The target is a MarR family winged helix-turn-helix transcriptional regulator from Butyricicoccus.

Target sequence: MNDCGLHADDLGYLIKQISDKMRANADAVFRKHGLTYSQVHVLSFVQACGGSATQKEIEIYLDVSHPTIVGLVSRLEKSGFVTSHVDENNRRNKIVCVTKKAQQTRESLEIERQKTERRLEQALGQQEREQLMHLLSRLSQIL

Starting binder sequence: SERERVALLRRRMTRALRRAIRRASGADRDRLRSLLREVPHYTNARSLASFFFRVSRFIARIAAQ

The two are predicted to dock like this:
Amino acid sequence: MNDCGLHADDLGYLIKQISDKMRANADAVFRKHGLTYSQVHVLSFVQACGGSATQKEIEIYLDVSHPTIVGLVSRLEKSGFVTSHVDENNRRNKIVCVTKKAQQTRESLEIERQKTERRLEQALGQQEREQLMHLLSRLSQIL
Amino acid sequence: SERERVALLRRRMTRALRRAIRRASGADRDRLRSLLREVPHYTNARSLASFFFRVSRFIARIAAQ
Repeated sequence: MNDCGLHADDLGYLIKQISDKMRANADAVFRKHGLTYSQVHVLSFVQACGGSATQKEIEIYLDVSHPTIVGLVSRLEKSGFVTSHVDENNRRNKIVCVTKKAQQTRESLEIERQKTERRLEQALGQQEREQLMHLLSRLSQIL
Repeated sequence: SERERVALLRRRMTRALRRAIRRASGADRDRLRSLLREVPHYTNARSLASFFFRVSRFIARIAAQ
């Protein structure tokens, strides 16, 4: 049966607390640019693919339903972050392309990410940050 | 179709990493090569997608330079 097991001051609790705070901070930054967390994931994937990807590829990447991806792409297009057009080789398939607005926003989001990393380094010192990264990486491998 | 999803993500990630490696230098290139070596260790689509997001953020940083 469901035994909570988690102690308030164990590693699991602390990792979750930090993760929740980092997510909330990221969401606030994304909202300043008119984006949700899911929308940033879409843009990051398409940009990593060289600037365009099919809607089906994005659906597979996010592991979401077809109606969900259609809605996400529609909102991104309405906001000017992507354009879409029908794939000439498969007319049931949409090709999603990032715009200059998306590229400029990516640059701004990276600056914000670097500011956050710098704050963490200043709070811990560079040596402690490197040690913490190593330890977290080890934990990630066993979980 | 899990196999098809894994194959797609692996292909896209590998292509993206190799393109970024060609454009990068120094420590960035070394880190990108290390990430490329991690790809075979991910055997399901969910873990590959999570890893790809991490990779895509790093590639975007390098591309913005």

Every structure and outcome described here is a prediction, and none rests on a measurement.

The first mutant, F52I+F53Y, alters two neighbors in the binder's third helix. Phe52 lies against the target's Phe45 and Ala48, and Phe53 against its His41 and Ser44. The mutant ranks higher than the starting design and becomes the incumbent. Tyr53 keeps the old partners, while Ile52 holds Phe45 and exchanges Ala48 for the target's Tyr61. In the first helix, binder Leu9 gains contact with target Phe45 and Ile60. A branched aliphatic side chain may fit better against the two target rings, although the mutations cannot be credited separately.

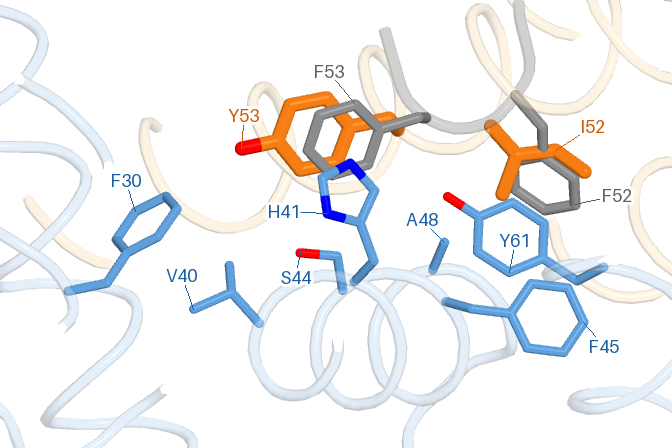
F52I+F53Y near target His41, Ser44, Phe45 and Tyr61, with old side chains in gray, new ones in orange and target residues in blue. Each close-up shows one of several predicted models, with close polar atoms joined by dashes; a bond that most other predictions lack is treated as absent in the text.

R5I+L9I changes the first helix. Binder Arg5 forms a salt bridge with target Asp63 and a hydrogen bond to the backbone of Ile60, while Leu9 nestles among the target's Phe45, Ile60 and Tyr61. Computed binding goes down sharply. The mutant cannot be placed reliably on the target, so its contacts are unknown. Loss of the positive charge or a poor fit of the β-branched isoleucine at position 9 could be responsible.

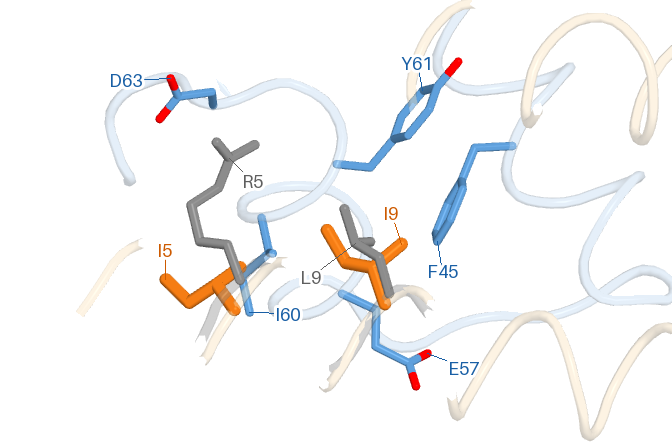
R5I+L9I laid onto the earlier design's pose, beside target Phe45, Ile60, Tyr61 and Asp63.

In S56L+R61K, the third helix gives up a serine that touches target Ser44 and an arginine that rests on target Glu110 and Gln114. The pair is strongly disfavored by the calculation. No dependable bound arrangement emerges. Placing leucine beside a polar serine is the more drastic chemical change, but either mutation may contribute.

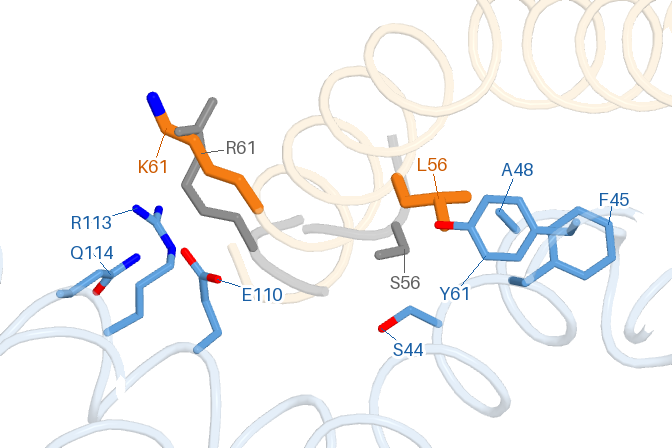
S56L+R61K with target Ser44, Phe45, Glu110 and Gln114.

Ala60, late in the binder's third helix, meets the target's Arg106 and Glu110, and A60Q puts a longer, polar side chain there. This mutant ranks lower than the incumbent. Gln60 retains Arg106 but loses Glu110 and gains no hydrogen bond, so its amide may pay for shedding water without finding a partner.

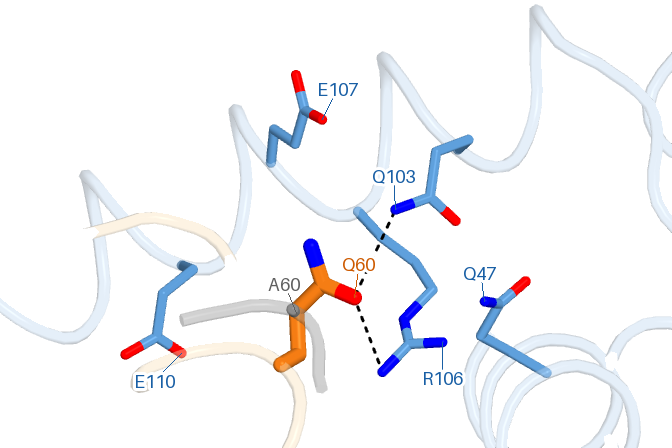
A60Q with target Gln47, Arg106 and Glu110.

R5Y+A63H introduces a ring near each end of the binder, replacing the arginine that engages target Ile60 and Asp63 and an alanine that touches target Glu107. The result is far inferior by the score, and its position on the target is uncertain. Tyrosine cannot supply a positive charge near Asp63, which may matter, though the histidine's share is unknown.

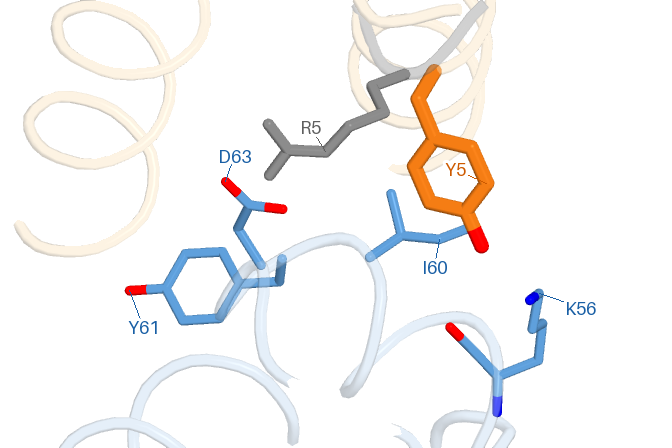
R5Y superimposed on the earlier design's pose, near target Ile60, Tyr61 and Asp63.

R12Q acts on a first-helix residue with several roles. Binder Arg12 lies along target Cys49, donates a hydrogen bond to the backbone of Ser52 and forms a salt bridge with Glu57. With glutamine in its place, computed binding goes down steeply. Gln12 manages only a hydrogen bond to Glu57, and binder Ala16 also parts from Cys49. The site appears to depend on arginine's reach and charge, which let one side chain serve both a carboxylate and the backbone.

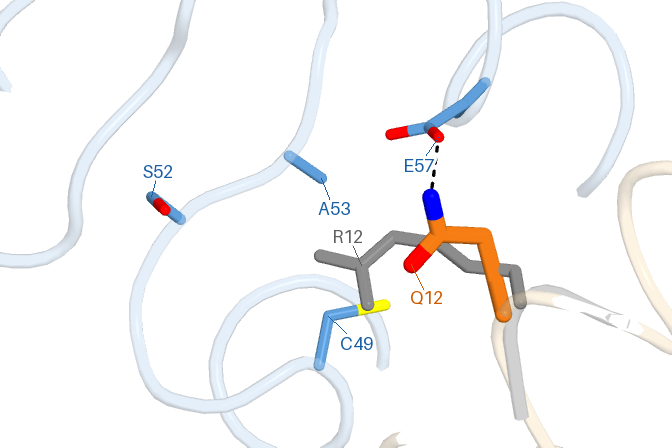
R12Q among target Cys49, Ser52, Ala53 and Glu57.

R12S replaces the same arginine, the partner of target Cys49, Ser52 and Glu57, with a short hydroxyl side chain. It ranks far lower than the incumbent. Ser12 also hydrogen-bonds to Glu57, and binder Leu8 gains contact with that residue, but binder Arg5 and Met13 lose their packing against target Asp63 and Ala48, respectively. Taken together, the two substitutions suggest that a neutral hydrogen bond is a poor replacement for arginine's combined interactions.

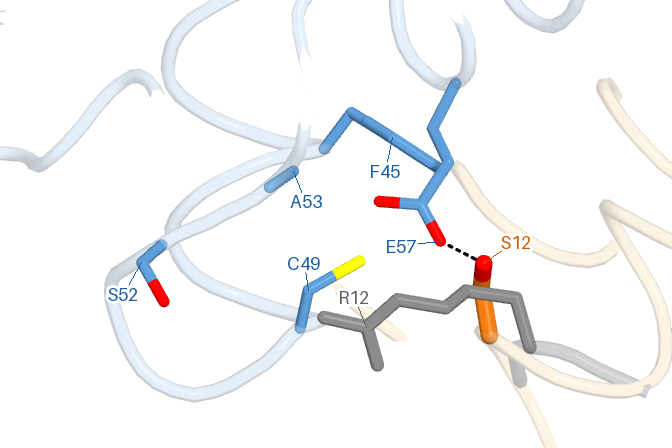
R12S with target Phe45, Cys49, Ser52 and Glu57.

The next mutant, R5L+S56Q, exchanges the arginine at target Ile60 and Asp63 for leucine, and the serine facing target Ser44 for glutamine. The calculation disfavors it heavily and yields no trustworthy complex. All three mutants with an uncharged residue at position 5 have now fared badly. This hints that the charge matters, but each carries a second mutation.

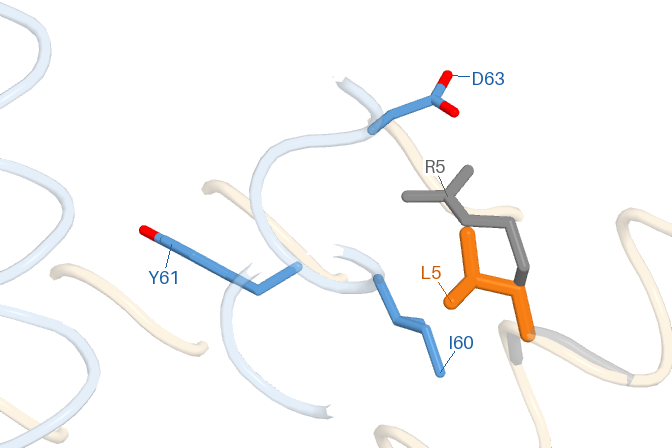
R5L placed on the earlier design's pose, next to target Ile60, Tyr61 and Asp63.

R5K+L8I changes two first-helix residues that both lean on target Ile60, with Arg5 also bonding to its backbone and pairing with Asp63. Computed binding goes up, and this mutant is the new incumbent. Lys5 and Ile8 both remain against Ile60, but the hydrogen bond and salt bridge are gone, as is the contact of binder Met13 with target Ala48. The contacts do not explain the gain. They do indicate that a salt bridge from position 5 is dispensable.

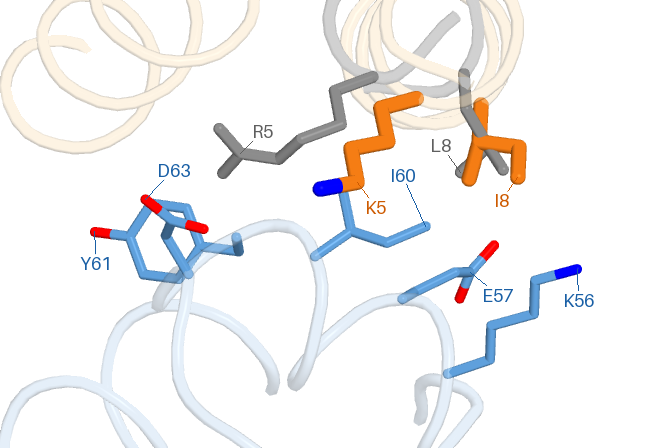
R5K+L8I with target Glu57, Ile60 and Asp63.

K5R+R61M returns arginine to position 5, where lysine touches only target Ile60, and removes the arginine that now just grazes target Glu110 and Gln114. By the score, the mutant is inferior. Arg5 recovers its backbone hydrogen bond and its salt bridge to Asp63, and Met61 settles against Glu110. A richer set of contacts thus need not improve a design, perhaps because exposed polar groups already interact well with water. The cost could lie with either mutation.

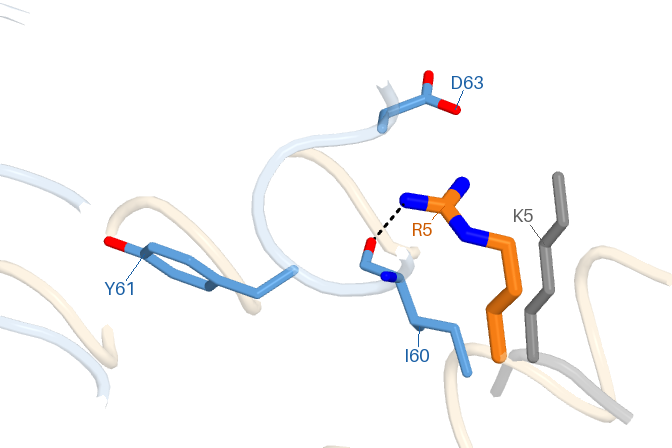
K5R beside target Ile60, Tyr61 and Asp63.

Ala49, in the binder's third helix, touches target Tyr61, and A49L enlarges it while keeping it nonpolar. The mutant ranks much lower, with no well-defined placement on the target. One possible reason is that leucine, which branches fairly close to the backbone, crowds the tyrosine while offering no polar interaction in return.

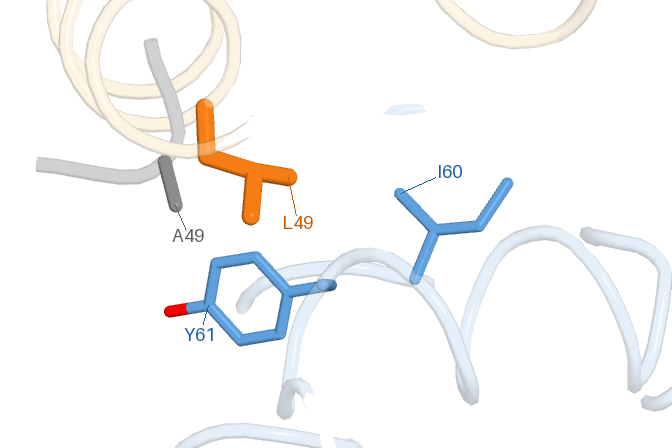
A49L with target Ile60 and Tyr61.

I8L+Y53W restores leucine where binder Ile8 meets target Ile60, and enlarges the binder ring that lies against target His41. Computed binding is essentially unchanged, so the incumbent stays. Leu8 adds contact with target Glu57, Trp53 with Ser44, and binder Arg61 with Glu110. Both positions seem to accept related side chains, unless the two effects cancel.

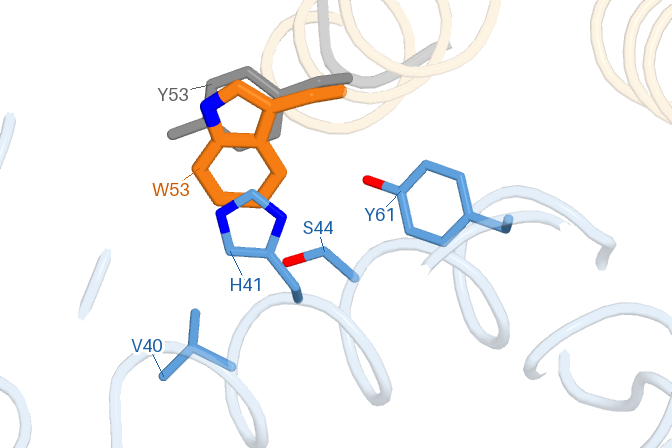
Y53W near target Val40, His41, Ser44 and Tyr61.

I52F+S56E alters consecutive turns of the third helix, where Ile52 sits against target Phe45 and Tyr61, and Ser56 against target Ser44. This combination is disfavored by the calculation. Phe52 keeps both rings and adds target Ala48, while Glu56 stays on Ser44. Binder Ile8 also reaches target Glu57, and Arg12 bonds to the backbone of target Cys49. These gains do not account for the decline. A carboxylate without a hydrogen-bonding partner may be costly, but its effect is not isolated.

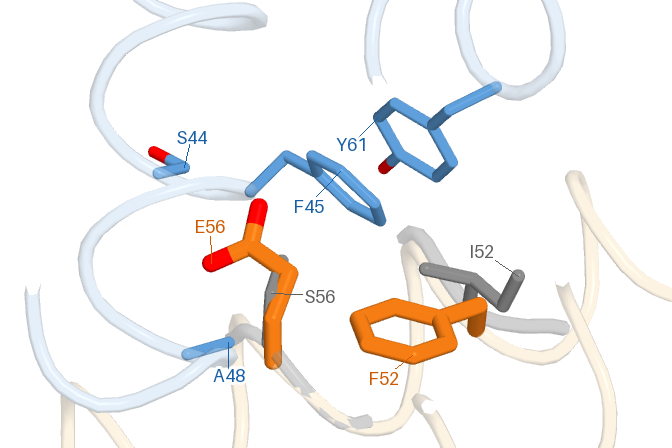
I52F+S56E with target Ser44, Phe45, Ala48 and Tyr61.

A49R puts a long, positively charged side chain in place of the binder alanine that touches target Tyr61. The mutant is superior by the score and takes over as the incumbent. Arg49 lies along Tyr61, hydrogen-bonds to the target backbone at Ile60 and Tyr61, and forms a salt bridge with Asp63. Binder Arg19 also gains contact with target Gly50. The contrast with leucine suggests that size alone is no obstacle here: a slender chain can pass the ring and deliver its guanidinium group to the oxygen atoms beyond.

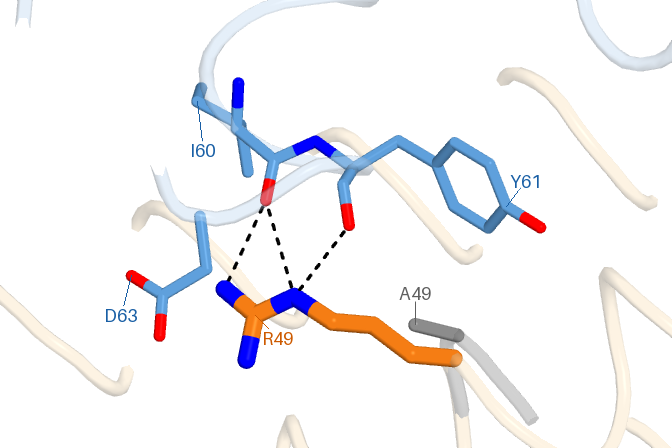
A49R with target Ile60, Tyr61 and Asp63.

L9W installs an indole ring in the first helix, where binder Leu9 fits against target Ile60 and Tyr61. Computed binding goes down by a wide margin, and the complex can no longer be modelled with confidence. Along with the earlier mutant containing L9I, this suggests that the spot selects for leucine's shape as well as its hydrophobicity.

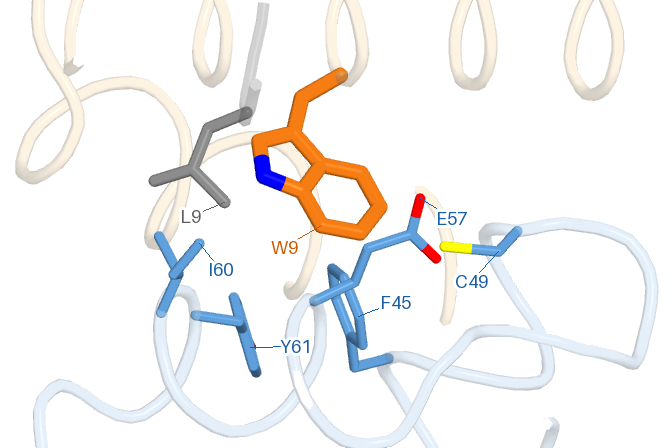
L9W among target Phe45, Cys49, Ile60 and Tyr61.

D30R+S56E reverses the charge of second-helix Asp30, which has no lasting contact with the target, and replaces Ser56, which now only brushes target Ser44, Phe45 and Ala48. The mutant ranks about level with the incumbent and is not kept. Glu56 packs against all three residues and hydrogen-bonds to target Tyr61. Binder Tyr53, however, loses target His41, and binder Arg61 moves away from the like charge of target Arg113. Gains and losses may simply balance.

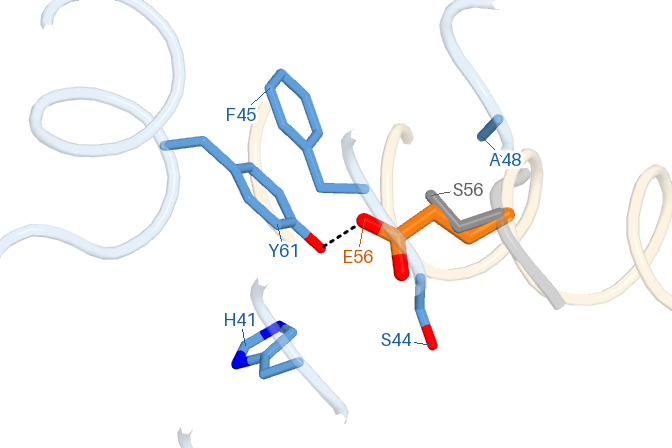
S56E with target His41, Ser44, Phe45, Ala48 and Tyr61.

R61E reverses the charge of binder Arg61, which sits close to the similarly positive Arg113 of the target. The calculation shows no real preference, and the incumbent stands. Glu61 makes only glancing contact with target Glu110, Arg113 and Gln114, and forms no salt bridge. The position is probably too peripheral for its charge to count, and with both Glu110 and Arg113 nearby, either sign meets some repulsion.

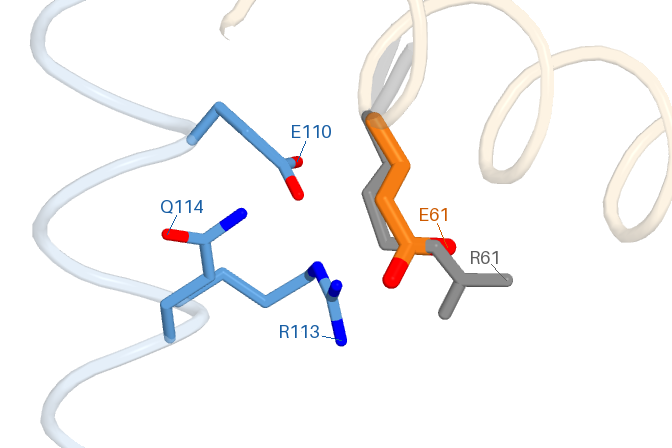
R61E near target Glu110, Arg113 and Gln114.

I52F+A60I enlarges two third-helix residues: Ile52, on target Phe45 and Tyr61, and Ala60, now scarcely in contact with target Arg106 and Glu110. Computed binding holds about steady, and neither mutation is carried forward. Phe52 adds target Ala48, and Ile60 spreads over target Ser44, Gln47, Ala48 and Arg106. Binder Arg12 gains target Phe45, while binder Ala64 leaves Glu110 and Arg61 draws away from Arg113. There appears to be room for the added bulk, but no net reward for it.

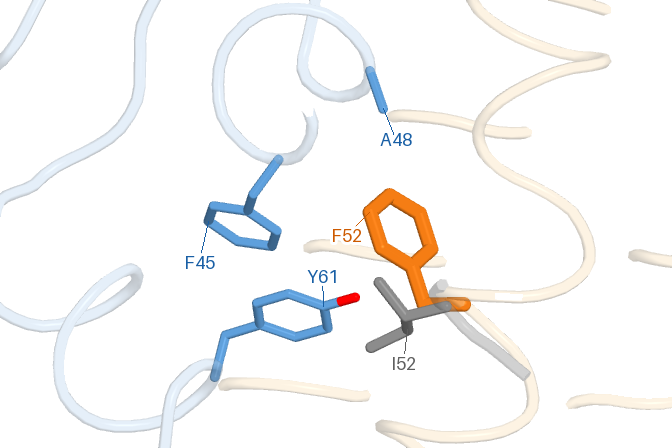
I52F with target Phe45, Ala48 and Tyr61.

The best design overall is the last incumbent, R5K+L8I+A49R+F52I+F53Y. It ranks far higher than the starting design, and its interface is predicted with confidence.

Final binder sequence: SEREKVAILRRRMTRALRRAIRRASGADRDRLRSLLREVPHYTNARSLRSFIYRVSRFIARIAAQ

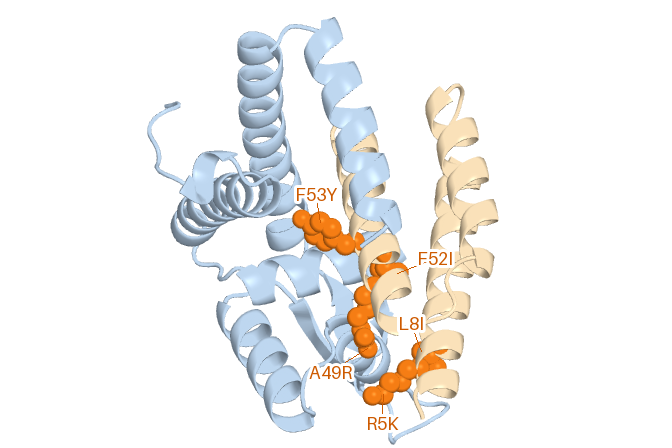
The whole final complex, with the target in pale blue, the binder in pale orange and the side chains that differ from the start as orange spheres.

The predictions favor a binder whose first and third helices cover the target's hydrophobic Phe45, Ile60 and Tyr61, with arginines securing the acidic residues beside that patch. Binder Arg12 pairs with target Glu57 and lies along Cys49, while binder Arg49 pairs with target Asp63 and bonds to the adjacent backbone. Single mutations support both choices. For the patch itself, the favored binder has leucine at position 9 and isoleucine at 52, with lysine at 5 and an aliphatic residue at 8 against target Ile60, and an aromatic ring at 53 against target His41. Apart from Leu9, these preferences rest on paired mutations and are less certain.

The calculation argues against shorter, neutral residues at binder position 12, tryptophan at 9, leucine at 49, glutamine at 60 and, more tentatively, uncharged residues at 5. No mutant that replaces binder Ser56 or Arg61 brings an improvement. Added bulk and extra contacts do not by themselves raise predicted binding, which responds best where a side chain's shape, reach and charge suit the target groups around it.